Target, a maleylpyruvate isomerase family mycothiol-dependent enzyme from Actinomycetes: MNNRWADEGEAVTDDVWAIVHAERAALIDDLARLEDDQWLKPSLCDGWTVHDVLAHLVDTARTTRLGFVKDLALARFDFDRQNTRGVERERRSTPRETLERFRQVASRTSTPPAPRDSRLVEEIVHGEDIRRPLGLTRAYPAQAVVRSLRLQTRTPVSFGGAKELATRIRLAATDADLTIGTGPEVDGPALSLLLAVMGRRVALDDLHGPGVATLAEGA

Starting design, a 63-residue minibinder: MTEEAKEVFAELREIAIDFLINLLFPEDPDDDEEQDKYWERQDSMFKKVKSVIKKYDEIKEKE

This is the structural model for those sequences.
Amino acid sequence: MNNRWADEGEAVTDDVWAIVHAERAALIDDLARLEDDQWLKPSLCDGWTVHDVLAHLVDTARTTRLGFVKDLALARFDFDRQNTRGVERERRSTPRETLERFRQVASRTSTPPAPRDSRLVEEIVHGEDIRRPLGLTRAYPAQAVVRSLRLQTRTPVSFGGAKELATRIRLAATDADLTIGTGPEVDGPALSLLLAVMGRRVALDDLHGPGVATLAEGA
Amino acid sequence: MTEEAKEVFAELREIAIDFLINLLFPEDPDDDEEQDKYWERQDSMFKKVKSVIKKYDEIKEKE
Repeated sequence: MNNRWADEGEAVTDDVWAIVHAERAALIDDLARLEDDQWLKPSLCDGWTVHDVLAHLVDTARTTRLGFVKDLALARFDFDRQNTRGVERERRSTPRETLERFRQVASRTSTPPAPRDSRLVEEIVHGEDIRRPLGLTRAYPAQAVVRSLRLQTRTPVSFGGAKELATRIRLAATDADLTIGTGPEVDGPALSLLLAVMGRRVALDDLHGPGVATLAEGA
Repeated sequence: MTEEAKEVFAELREIAIDFLINLLFPEDPDDDEEQDKYWERQDSMFKKVKSVIKKYDEIKEKE
């Protein structure tokens, strides 16, 4: 007889953490090769260096459901303040020390109380926040990029998403069977669409179509 | 403590409880409609807390 609760548990189990752990490992390998001045370079996250983005990734890898609620309350329910406090907490005096901390937490499956695919978004987008300014490239799993874009275009702007923007433009990936939203079209690589809807303006260089102006205003 | 301040603290306590109870709801809903309901619940909770924080800030400015 089919066990419904066991089947539902198996259906929910997927490759999110396998993907996240692979992305963390790849980022560690890239960062282990950096020279000191590269750590000071601005990331795609406004106001954060490459080192600061790594500190944020350490913070989020250590985050638990209860710890998230506590930290959010201490930040007066301001997500930007919470993130800044997390960076300050996890940033070590040298980038090498922060990288070693990231190695120590890389296998964790702790998570804030958020949709599971938000962990894919976290690793992919912040991976690009580090890699693009440094001229490094990575081929992320195509389905992870698609899942990230689907999640972010359903996430309200007040929670860091692009749901409202997707009602004003139509996103069409050139490298995946993916079309999202309504309005003037924006086409390009799914990764560039993801970065652009999350405000990373350099990704607009990869995008084309009548909707690009609208996307640039929303970024 | 003024009556205004007591009301704000009571509201903050209720909000803390609401956030803890929120941890019981799934973050990975089965379909698009349930995902929209999830975000509506988050939005409602955050609007309430922002309102209470505004009241607290107004009390603090009087001091």

The site combines nonpolar target residues, including Val69, Phe77, Pro113, Pro115 and Phe159, with positively charged Arg65, Arg76, Arg116 and Arg154. The binder meets it with two helices and their connecting loop. Below, residues are the binder's unless assigned to the target. All structures are computed, so every binding effect is a prediction rather than a measurement.

## Round 1

Q: Is Gln35Gly predicted to bind worse than the starting design, our first incumbent?

A: Yes, it is worse. In the second helix, Gln35 rests against target Arg154, whereas glycine makes no lasting contact. Both that loss and glycine's tendency to destabilize helices may contribute.

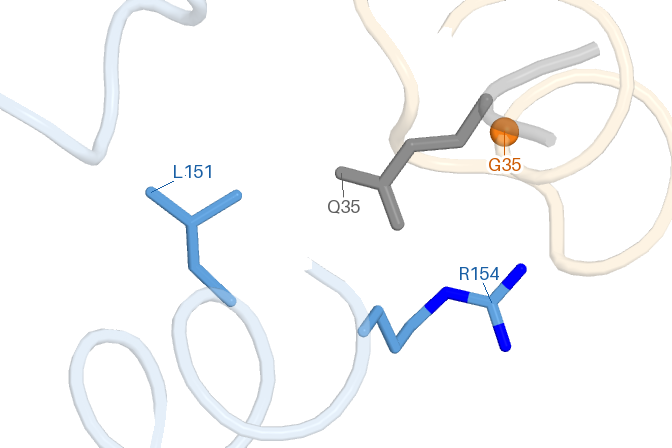
Gln35Gly beside target Leu151 and Arg154, with the old side chain gray, the new orange and target residues blue. Only one of the repeated predictions is pictured each time, with dashes for its possible hydrogen bonds; the text goes by what most predictions agree on, which may be fewer bonds.

## Round 2

Q: Relative to the incumbent, is Leu20Tyr/Asp28Ser/Asp32Gly a tighter or a looser binder?

A: Looser, by prediction. Loop residue Asp28 loses its salt bridge and hydrogen bond to target Arg116. Gly32 keeps a backbone hydrogen bond to target Arg154 but forfeits the salt bridge, and Tyr20 finds no steady partner. Removing two charge pairs plausibly hurts, though no mutation is tested alone.

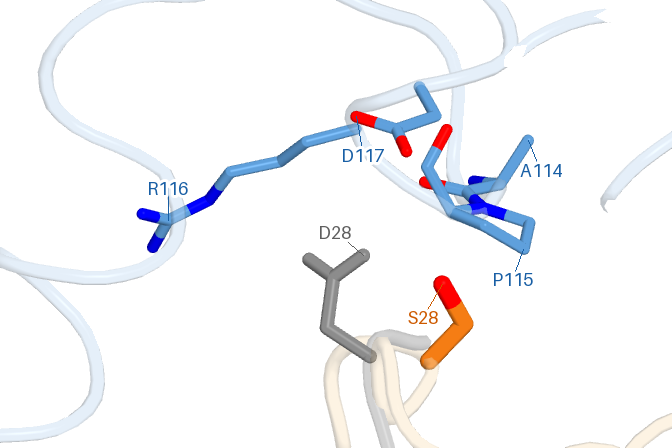
Asp28Ser beside target Pro115 and Arg116.

## Round 3

Q: Evaluate Phe19Leu/Leu23Phe/Asp32Phe: better binder, worse binder, or equivalent?

A: A worse predicted binder. In the first helix, Leu19 still meets target Phe77, while Phe23 exchanges target Arg65 and Leu66 for Phe68. Phe32 touches target Arg154 without the former salt bridge or hydrogen bond. A new contact between Pro26 and target Arg65 apparently cannot compensate.

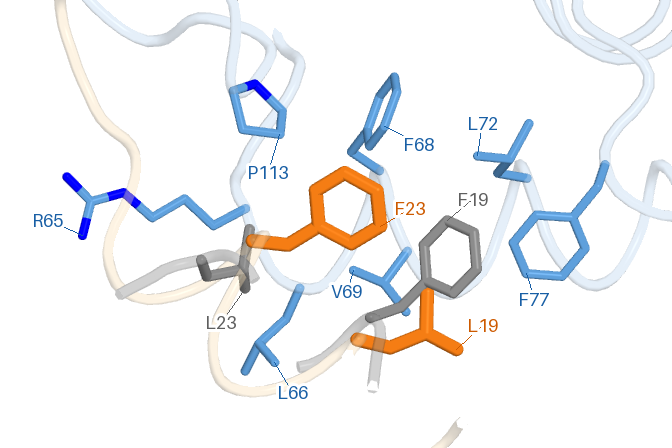
Leu23Phe and Phe19Leu among target Arg65, Phe68, Val69 and Phe77.

## Round 4

Q: Is Gln35Asp/Asp43Tyr/Tyr56Ala expected to bind worse than the incumbent?

A: Yes, far worse. The variant cannot be placed reliably on the target. Of these second-helix residues, only Gln35 has a substantial contact beforehand, with target Arg154, so the contacts do not explain so large a drop.

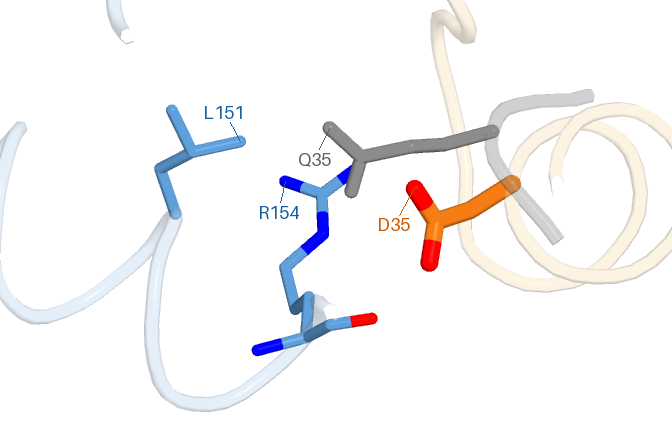
Gln35Asp near target Leu151 and Arg154.

## Round 5

Q: Does Tyr38Phe/Trp39Phe/Gln42His bind more tightly or more loosely than the incumbent?

A: Far more loosely in the model, with no dependable binding arrangement. Phe38 lacks the hydroxyl available to Tyr38 for hydrogen bonding to the backbone of target Pro113. In the incumbent, Trp39 spans target Pro115, Thr155, Pro156 and Phe159, and Gln42 also meets that phenylalanine. Modest changes may add up when clustered.

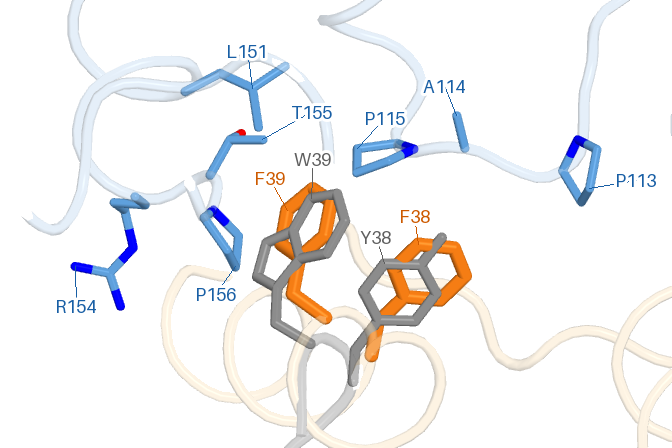
Trp39Phe and Tyr38Phe near target Pro113, Pro115 and Pro156.

## Round 6

Q: Evaluate Glu27Gly: better, worse, or equivalent?

A: A far better predicted binder, and the new incumbent. Loop residue Glu27 pairs with target Arg65 and lies against target Pro113, Ala114 and Pro115. Glycine keeps none of this, and the binder shifts. Leu23 leaves target Arg65 and Leu66, while Ala16, Phe19 and Leu20 gain contacts with target Phe77, Phe159 and Val69, respectively. A more flexible loop may let the first helix settle onto nonpolar surface, outweighing the lost salt bridge.

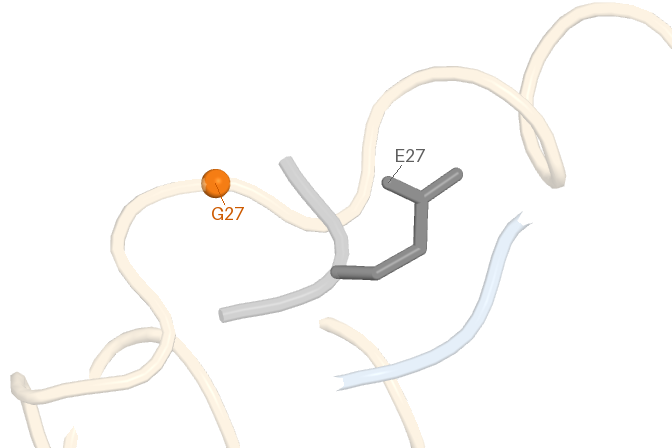
Glu27Gly, with the old binder laid onto the new pose and no target residue close enough to draw.

## Round 7

Q: Is Leu20Ala/Phe25Glu/Asp30Asn worse at binding than the incumbent, which now carries Gly27?

A: Yes, it is predicted to be worse. Ala20 retains target Val69 but loses Phe77, and neutral Asn30 gives up a salt bridge to target Arg116. Position 25 stays marginal. These losses seem to outweigh a salt bridge gained between Asp32 and target Arg154.

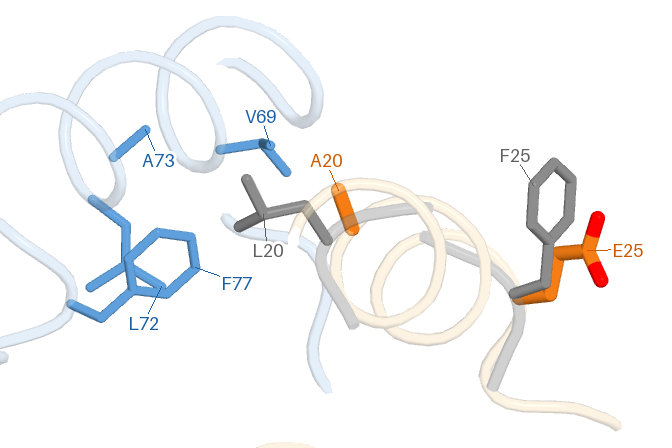
Leu20Ala and Phe25Glu, with target Val69 and Phe77.

## Round 8

Q: Relative to the incumbent, is Leu23Val/Pro29Tyr/Trp39Phe tighter or looser?

A: Far looser, as computed, and no convincing complex emerges. In the incumbent, Leu23 contacts target Phe68 and Pro113, Pro29 meets target Arg116, and Trp39 covers the patch around target Pro156. Altered packing or a reshaped loop could be responsible.

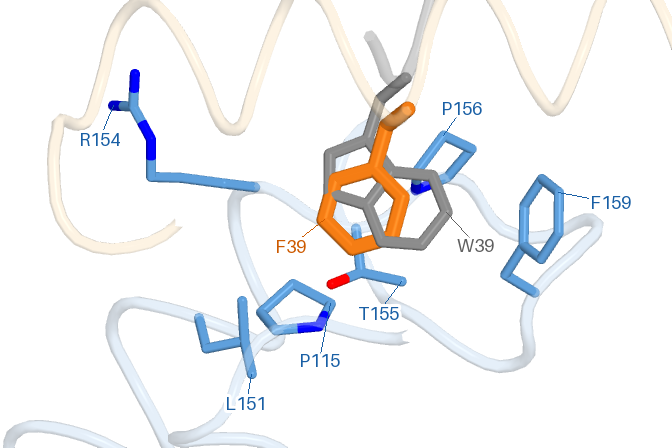
Trp39Phe among target Pro115, Pro156 and Phe159.

## Round 9

Q: Evaluate Gln35Val: better binder, worse binder, or equivalent?

A: A far worse predicted binder, whose placement is uncertain. Gln35 now only grazes target Leu151 and Arg154, so contacts explain little. Valine, like glycine, favors helices less than glutamine does, which suggests a structural cost.

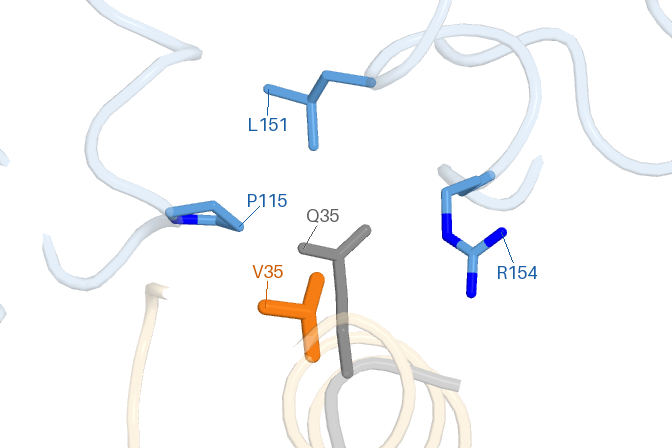
Gln35Val near target Pro115, Leu151 and Arg154.

## Round 10

Q: Is Asp30Phe/Phe46Tyr/Lys47Arg predicted to bind worse than the incumbent?

A: Yes, far worse, with no reliable pose. Phe30 cannot reproduce the Asp30 salt bridge to target Arg116. Beforehand, Phe46 nestles among target Phe77, Phe79, Ser158 and Phe159, while Lys47 is peripheral. The damage cannot be assigned to any one mutation.

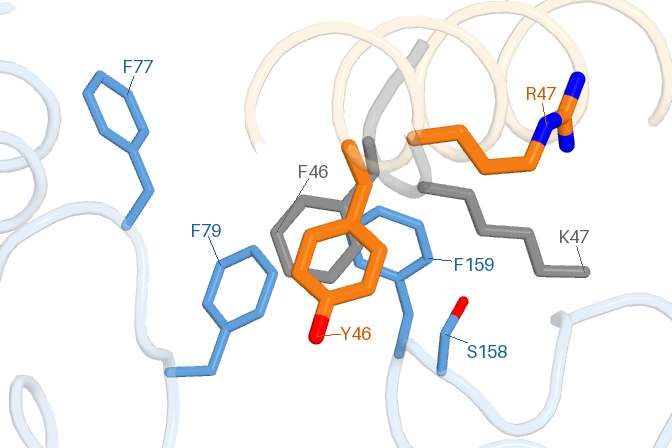
Phe46Tyr and Lys47Arg beside target Phe77, Phe79, Ser158 and Phe159.

## Round 11

Q: Does Leu20Asp/Asp31Trp/Trp39Val tighten or loosen binding relative to the incumbent?

A: It greatly loosens predicted binding, leaving the pose unresolved. Aspartate puts charge where Leu20 touches target Val69 and Phe77, and valine has much less reach than Trp39. Both plausibly spoil nonpolar packing, whereas Asp31 has no steady contact to lose.

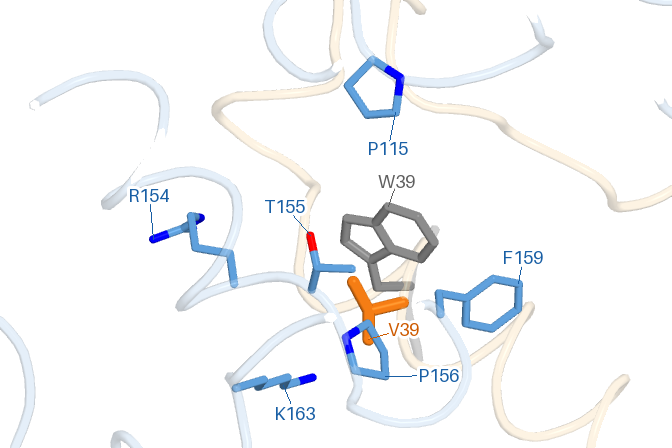
Trp39Val laid onto the earlier design's pose, near target Pro115, Pro156 and Phe159.

## Round 12

Q: Evaluate Ala16Phe: better, worse, or equivalent?

A: Far worse in modelled binding. The ring keeps target Phe77 and adds target Val69 and Ala73. However, Leu20 loses target Phe77, and Leu24 loses its packing and backbone hydrogen bond with target Arg65. Extra bulk seems to win local contacts at the expense of the rest of the helix.

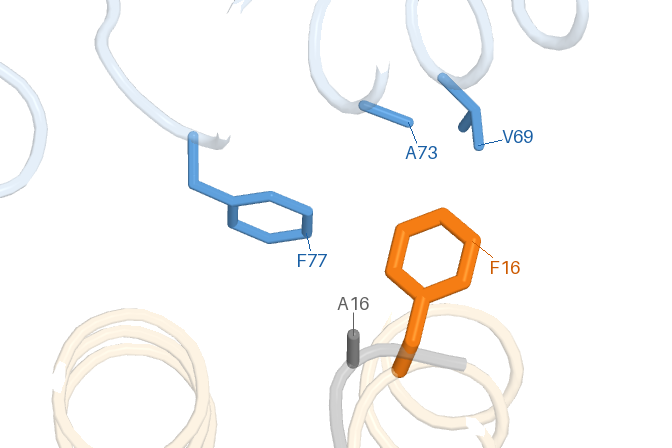
Ala16Phe against target Val69, Ala73 and Phe77.

## Round 13

Q: Is Leu24Tyr expected to bind worse than the incumbent?

A: Yes, far worse, and the model finds no trustworthy fit. At the end of the first helix, Leu24 sits among target Arg65, Val69 and Pro113, its backbone hydrogen bonded to the arginine. Tyrosine's long, rigid ring may not suit that space.

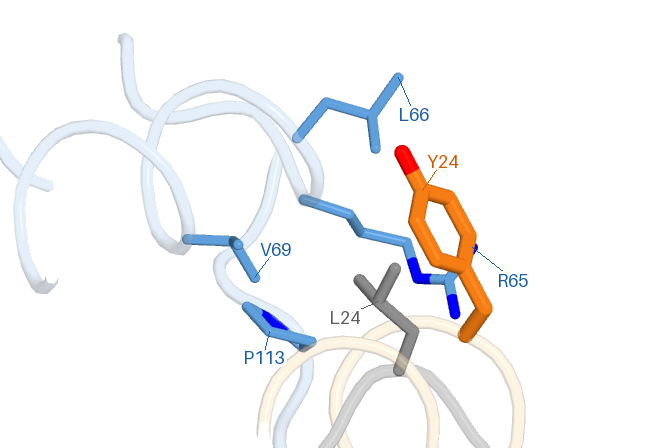
Leu24Tyr laid onto the earlier design's pose, near target Arg65, Leu66, Val69 and Pro113.

## Round 14

Q: Relative to the incumbent, is Leu24Val/Asp31Val/Asp43Ser tighter or looser?

A: Far looser, by prediction. Val24 loses leucine's contacts, Ser43 drops the Asp43 hydrogen bond to target Ser158, and position 31 remains unengaged. The binder shifts, taking Ala16 and Phe19 off target Phe77. New contacts elsewhere and removal of a like charge near target Glu164 apparently do not repay these losses.

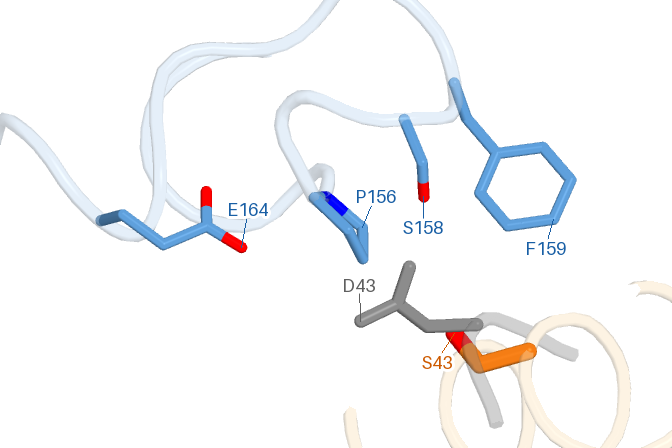
Asp43Ser near target Pro156, Ser158, Phe159 and Glu164.

## Round 15

Q: Evaluate Asp30Tyr: better binder, worse binder, or equivalent?

A: A far worse predicted binder, without a well-defined complex. Tyrosine removes the charge that pairs with target Arg116 and puts a large ring in the loop. Bulk may matter as well as charge, and this mutation cannot separate them.

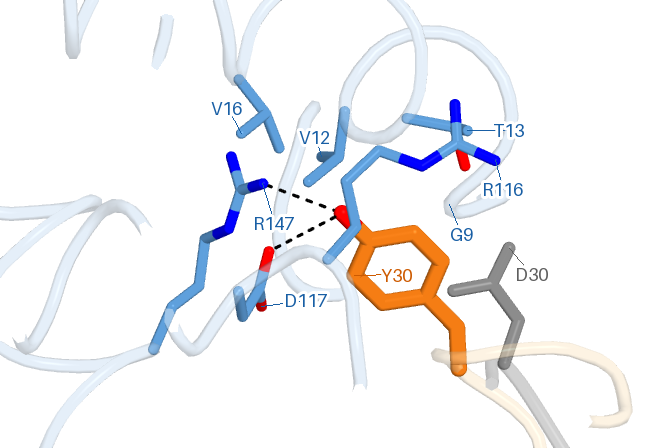
Asp30Tyr near target Val12, Arg116 and Arg147.

## Round 16

Q: Is Trp39Asp worse at binding the target than the incumbent?

A: Yes, it is computed to be far worse, with no credible placement. A short, charged side chain replaces the ring covering target Pro115, Thr155, Pro156 and Phe159. This largely nonpolar patch probably offers little in return for stripping water from a carboxylate.

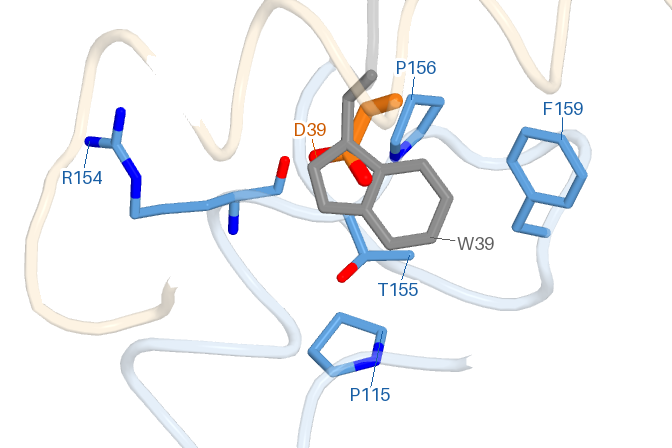
Trp39Asp among target Pro115, Thr155, Pro156 and Phe159.

## Round 17

Q: Relative to the incumbent, is Asp30Ala/Trp39Leu/Phe46Tyr tighter or looser?

A: Tighter, by prediction, and it becomes the incumbent. Tyr46 keeps phenylalanine's packing and adds a hydrogen bond to the backbone of target Phe77. Leu39 retains target Pro156 and, along with Gln35, picks up target Trp5. Ala30 gives up the salt bridge to target Arg116, while Asp32 gains one to target Arg4 but loses its backbone hydrogen bond to target Arg154. Phe19 leaves target Phe159, and Leu24 trades target Pro113 for Leu66.

No single mutation can take the credit, but in this combination neither Asp30 nor Trp39 is essential. Tyr46 also appears in round 10, which casts suspicion there on its companions, particularly bulky Phe30.

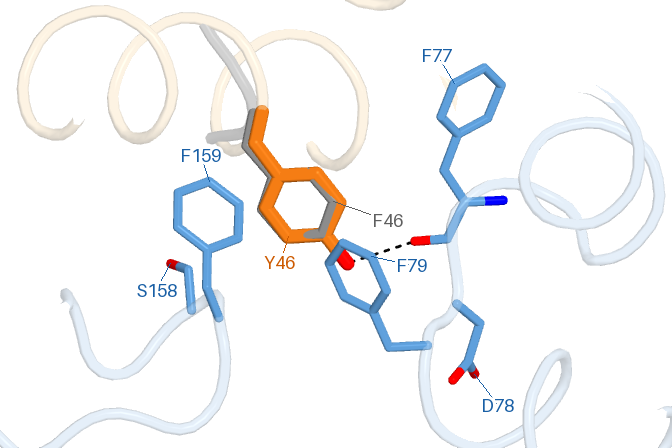
Phe46Tyr among target Phe77, Phe79, Ser158 and Phe159.

## The resulting design

The best design carries Glu27Gly/Asp30Ala/Trp39Leu/Phe46Tyr and is predicted to bind far better than the start, with a confidently modelled interface.

Its sequence: MTEEAKEVFAELREIAIDFLINLLFPGDPADDEEQDKYLERQDSMYKKVKSVIKKYDEIKEKE

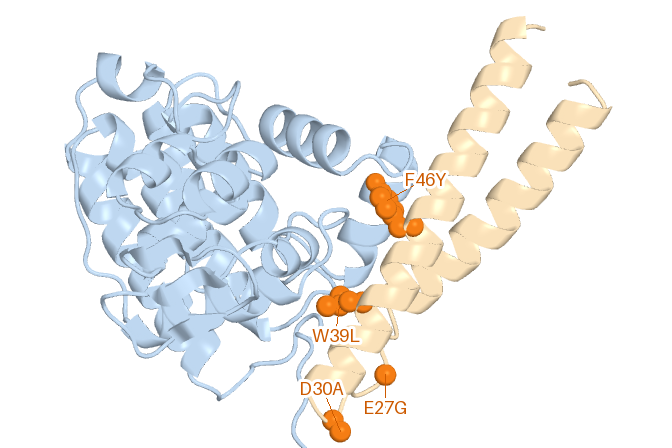
The final complex, with the target pale blue, the binder pale orange and side chains that differ from the start as orange spheres.

The predictions favor a nonpolar first-helix face against target Phe68, Val69 and Phe77, made of a small Ala16, Phe19 and leucines at 20, 23 and 24. In the loop they favor glycine at 27 and accept aspartate or, in the final combination, alanine at 30.

Along the second helix, they favor helix-friendly Gln35, a sizeable nonpolar residue such as leucine or tryptophan at 39 beside target Pro156, and an aromatic ring at 46 among the target's phenylalanines. Polar contacts surround this core: Asp32 and Asp36 pair with target Arg154, Asp57 pairs with target Arg76, and Asp43 hydrogen bonds to target Ser158, although positions 36 and 57 are untested.

They disfavor aromatic bulk at 16, 24 or 30, glycine or valine at 35, and negative charge at 39. Less certainly, because the evidence comes from combined mutations, they also disfavor shortening the first-helix leucines or placing charge at 20.